The binder, an antibody Fv, covered a patch of loops on a pentapeptide repeat-containing protein from Chloroflexota. This surface combined hydrophobic side chains and exposed backbone with several acidic residues.

Target sequence: MTTVLITACGPNYDAINGCEIDAKTKCPKVDLSEAVLIEANLSQGDLSGANLSQTDLSGANLIYTDLREANLTDANLTGADLMGADLRDANLTRTNLTGAGYNKFTQFPEGFDVKEAGMSWNGGTAAK

Starting design: VH: EVQLLESGPGLVKPSQTLSLTCTVSGGSISSSDYYWSWIRQHPGKGLEWIGYINYDGSTNYNPSLKSRVAMSVDTSKNQFSLTLSSVTAADTAVYYCARNSKARRHFDIWGQGTLVTVSS VL: DIQMTQSPSSLSASVGDRVTIACRASQSISRLLNWYQQKPGKAPKLLIYAAYKLQSGVPSRFSGSGSGTDFTLTISSVRPEDFATYFCQQARSYPRTFGQGTKVDIK

All structures and outcomes here were computed rather than measured, so real binding may differ. Binder residues are marked VH or VL and numbered sequentially along each chain, not by an antibody scheme.

At the start, VH A103 in CDR-H3 lay against target I16 and A35 and formed a backbone hydrogen bond with target V36. Nearby, VL residues covered target V36 and I38, while polar side chains from both chains met the target's acidic D14, E34, E39 and D56.

## Step 1: VL K53R

Think of VL K53R as a neutral substitution for predicted binding. The lysine in CDR-L2 had hydrogen-bonded to the backbone of target Q54, and arginine reached the backbone of T55 as well. The extra bond brought no clear benefit, so the starting design remained the running best.

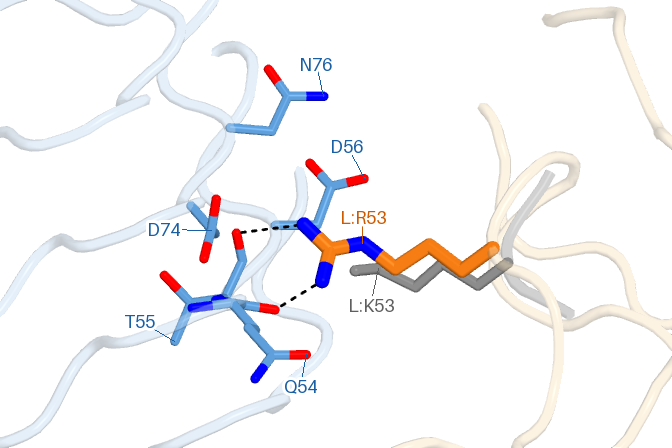
VL K53R near target Q54, T55 and D56, with the old side chain gray, the new one orange and target residues blue. Only one of the repeated predictions is pictured each time, with dashes for its possible hydrogen bonds; a bond that most other predictions lack is treated as absent in the text.

## Step 2: VH Y35N

With VH Y35N, the modelled grip on the target tightened. The CDR-H1 tyrosine had rested against target D14 and hydrogen-bonded to it, whereas asparagine only grazed it. Elsewhere, VL R31 gained contact with target I38, and VL Y52 lost its hydrogen bond to target D56. A smaller side chain may have let the interface settle more comfortably. The substitution was carried forward.

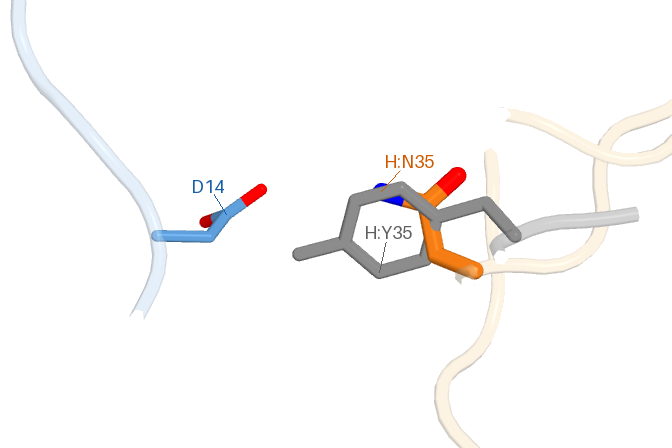
VH Y35N beside target D14.

## Step 3: VH R104L

For mutant VH R104L, predicted binding was enhanced. The CDR-H3 arginine had lain against target E34 and formed a salt bridge with it, while leucine only brushed E34, A35 and V36. Meanwhile, VL K53 gained a salt bridge to target D56. Exposed salt bridges often contribute little because water competes for both charges, so the original pair may have been cheap to lose, and the benefit may have arisen indirectly. The leucine joined the running best.

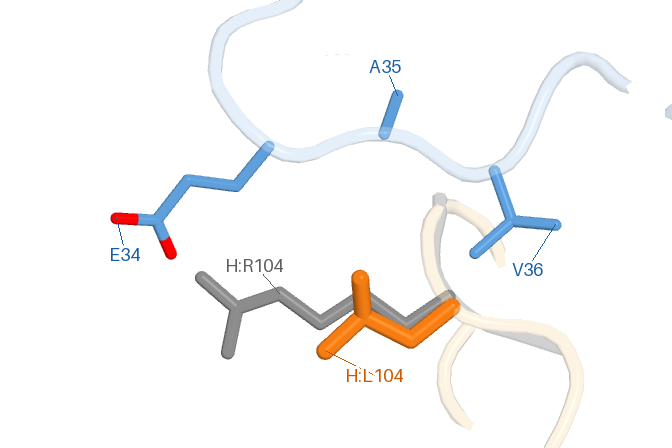
VH R104L beside target E34, A35 and V36.

## Step 4: VL L32F

According to the prediction, the VL L32F variant bound worse than the running best. Leucine in CDR-L1 had touched target P11 and I38. Phenylalanine kept both and added V36, but VL K53 lost its packing and salt bridge with target D56, and VH N35 lost a hydrogen bond it had by then made to target D14. The larger ring may have nudged the partners out of alignment, and leucine stayed.

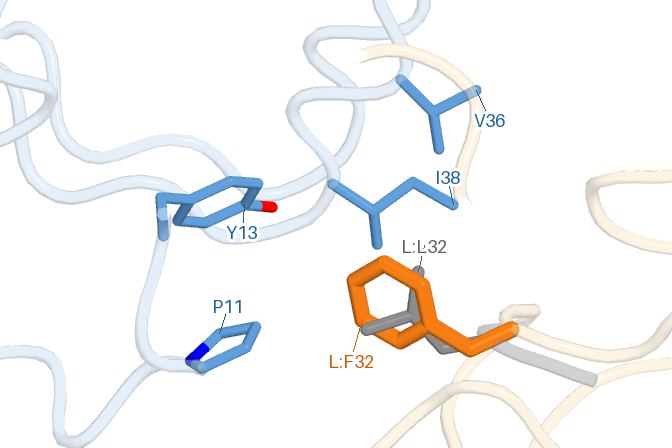
VL L32F among target P11, Y13, V36 and I38.

## Step 5: VL L32P

Given VL L32P, the model expected greatly diminished binding. Leucine had covered target P11 and I38, but the proline variant could not be placed reliably on the target, leaving no contacts to compare. Proline restricts the backbone and lacks an amide hydrogen, so it may have distorted CDR-L1. Leucine was again retained.

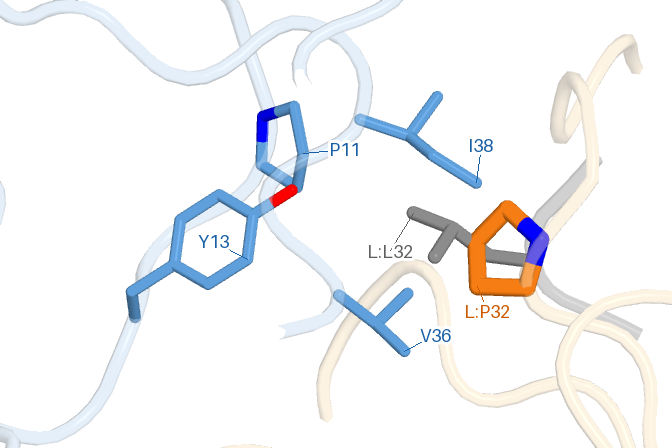
VL L32P with target P11, Y13, V36 and I38.

## Step 6: VL R92L

In the prediction, the VL R92L variant looked like a far worse binder than the running best. The CDR-L3 arginine had leaned on target P11 and hydrogen-bonded to the backbone of target C9. Leucine preserved only the P11 contact, since its side chain cannot form hydrogen bonds. This suggested that the polar tip mattered here, and arginine was kept.

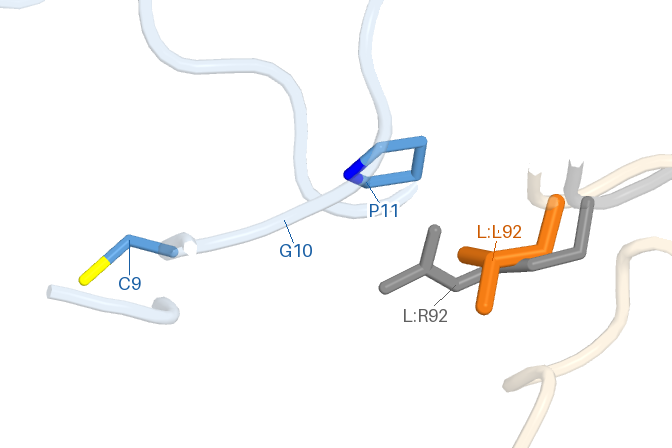
VL R92L beside target C9, G10 and P11.

## Step 7: VH R105H

Think of VH R105H as a predicted upgrade to binding. Both residues at this CDR-H3 position nestled against target Y13 and V36, but histidine hydrogen-bonded to the backbone of V36 where arginine had reached that of N12. Target N12 found new partners in the backbones of VL R92 and VL Y94, and VL L32 traded target I38 for Y13. VH N35 lost its hydrogen bond to target D14, and VL K53 its packing against target D56.

The compact, polar ring may have allowed CDR-L3 to engage the target more closely, outweighing those losses. This variant became the running best.

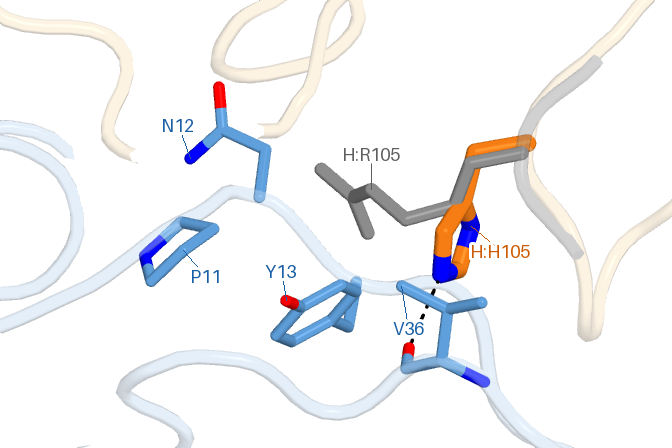
VH R105H among target P11, N12, Y13 and V36.

## Step 8: VH Y52H

The computed grip of the VH Y52H variant neither tightened nor loosened appreciably. Tyrosine in CDR-H2 had packed against target D14 and hydrogen-bonded to it. Histidine scarcely reached that residue, and VL Y49 also lost its packing against target V36. These contacts seemed dispensable, but with nothing gained, tyrosine stayed.

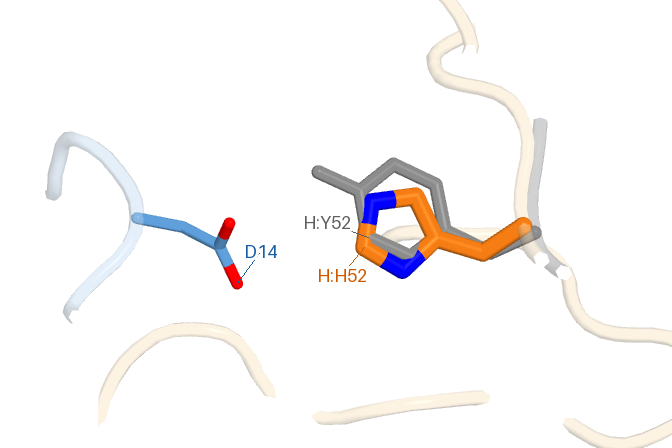
VH Y52H beside target D14.

## Step 9: VL Y49F

For mutant VL Y49F, predicted binding was preserved. The framework tyrosine had sat against target V36, which phenylalanine, lacking the hydroxyl, touched only lightly. VL S30 gained packing against target E39, so small shifts may have balanced out. The running best was unchanged.

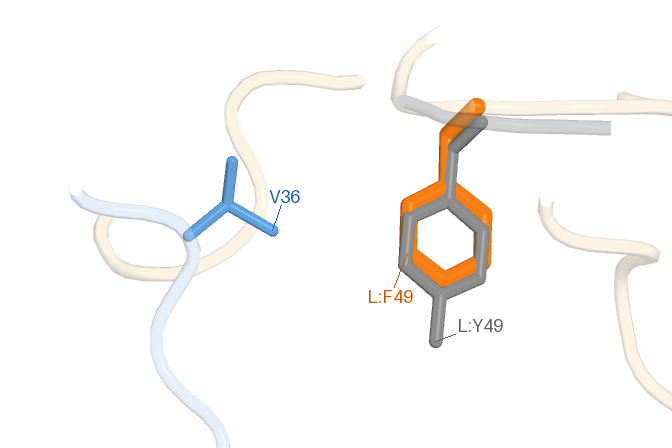
VL Y49F beside target V36.

## Step 10: VH N35R

According to the prediction, the VH N35R variant bound less well than the running best. Where asparagine had hardly met target D14, arginine pressed against it and formed a salt bridge. However, VH Y52 lost its hydrogen bond to that aspartate, and VL R92 and VL Y94 lost their backbone bonds to target N12. Both tyrosine and arginine had now fared worse than asparagine, suggesting that bulk here cost more than direct contact repaid. Asparagine remained.

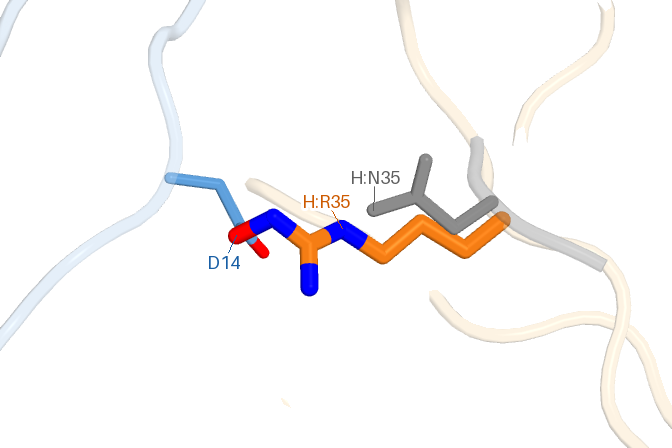
VH N35R beside target D14.

## Step 11: VL S30A

Given VL S30A, the model expected essentially unaltered binding. The CDR-L1 serine had hydrogen-bonded to target E39, and alanine simply rested against it. The hydroxyl apparently added little, perhaps because water could serve the glutamate equally well. The substitution was not carried forward.

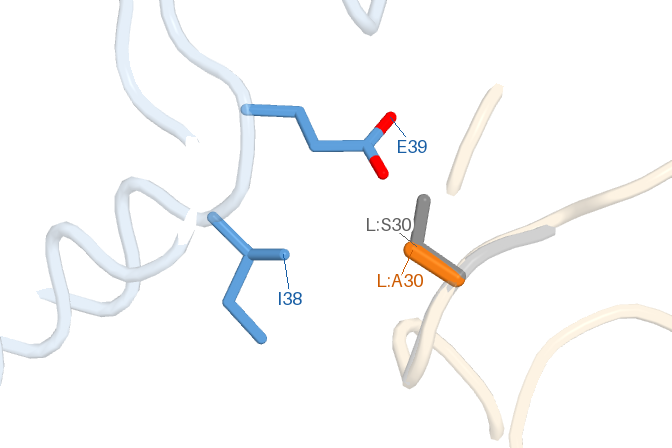
VL S30A near target I38 and E39.

## Step 12: VL R31W

As modelled, the VL R31W variant looked like a much poorer binder than the running best. This CDR-L1 arginine had packed against target I38, formed a salt bridge with D56 and hydrogen-bonded to S58. Tryptophan kept only the I38 contact, and a new hydrogen bond from VH S32 to target N17 did not compensate. The site appeared to favor a flexible, positively charged hydrogen-bond donor, and arginine stayed.

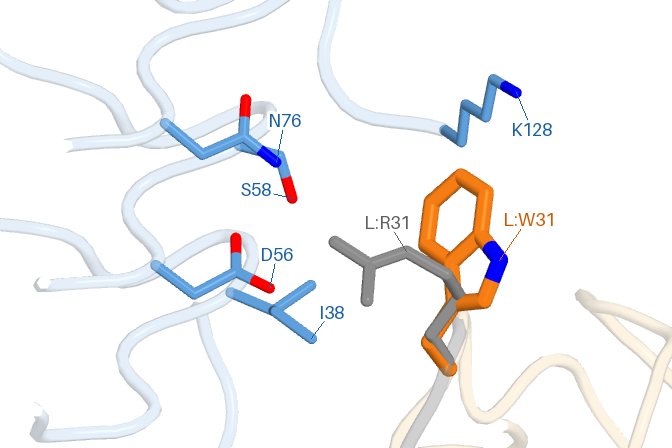
VL R31W near target I38, D56 and S58.

## Step 13: VL K53R

Think of VL K53R, now made in a different background, as once more neutral for predicted binding. This time lysine had a salt bridge to target D56, whereas arginine found no lasting contact. Neither the bond gained in step 1 nor the bridge lost here mattered much, suggesting a tolerant position, although both residues were positively charged. Lysine was retained.

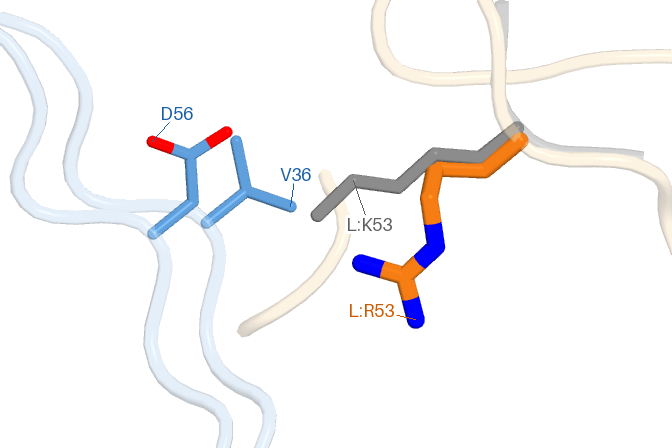
VL K53R near target V36 and D56.

## Step 14: VH H105Y

With VH H105Y, the predicted grip loosened sharply. Histidine had fitted against target Y13 and V36 while bonding to the V36 backbone. The tyrosine variant gave no trustworthy arrangement of the complex, so its contacts could not explain the result. Its longer ring system may have been unable to fit and supply the same bond. Histidine stayed.

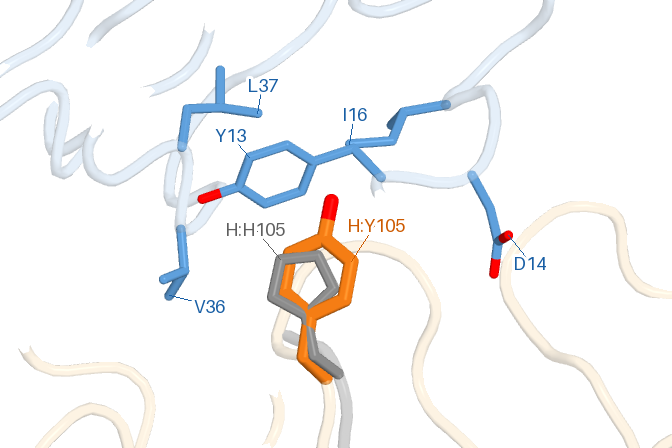
VH H105Y with target Y13, D14, I16, V36 and L37.

## The final design

The overall best carried VH Y35N, VH R104L and VH R105H, with VL unchanged. It was predicted to bind far better than the start, and its interface was modelled with confidence.

Final design: VH: EVQLLESGPGLVKPSQTLSLTCTVSGGSISSSDYNWSWIRQHPGKGLEWIGYINYDGSTNYNPSLKSRVAMSVDTSKNQFSLTLSSVTAADTAVYYCARNSKALHHFDIWGQGTLVTVSS VL: DIQMTQSPSSLSASVGDRVTIACRASQSISRLLNWYQQKPGKAPKLLIYAAYKLQSGVPSRFSGSGSGTDFTLTISSVRPEDFATYFCQQARSYPRTFGQGTKVDIK

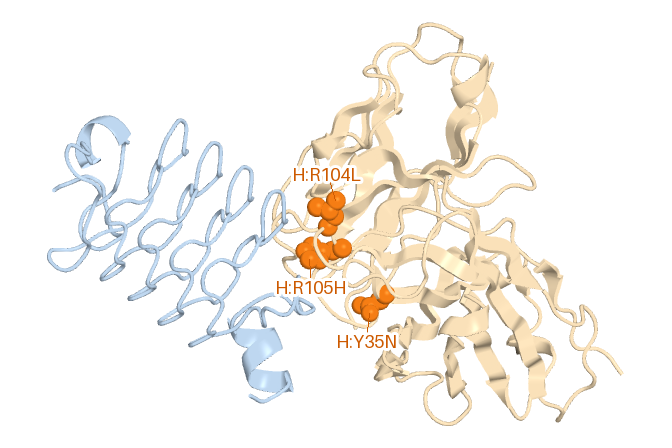
The whole final complex, with the target pale blue, the binder pale orange and the side chains of VH Y35N, R104L and R105H as orange spheres.

## What this target wants from a binder

The predictions favored close packing around target P11, Y13, V36 and I38, supported by hydrogen bonds to the target's backbone. Small VH A103 and compact, polar VH H105 held target V36, while VL L32 supplied a medium-sized hydrophobic side chain. VL R92 and VL Y94 secured the loop around target N12, and VH Y52, VH K102 and VL Y94 met target D14. Arginine was strongly preferred to the hydrophobic replacements tried at VL 31, facing target D56 and S58, and at VL 92, where it ended up bonded to the backbone of target G10.

Not every acidic residue called for a salt bridge: the model preferred a small asparagine at VH 35 and leucine at VH 104 to arginine at either position. It tolerated conservative substitutions at VH 52 and at VL 30, 49 and 53. The predictions argued against bulky residues at VH 35, tyrosine at VH 105, and phenylalanine or proline at VL 32, and more generally against gaining a local contact at the expense of several bonds elsewhere.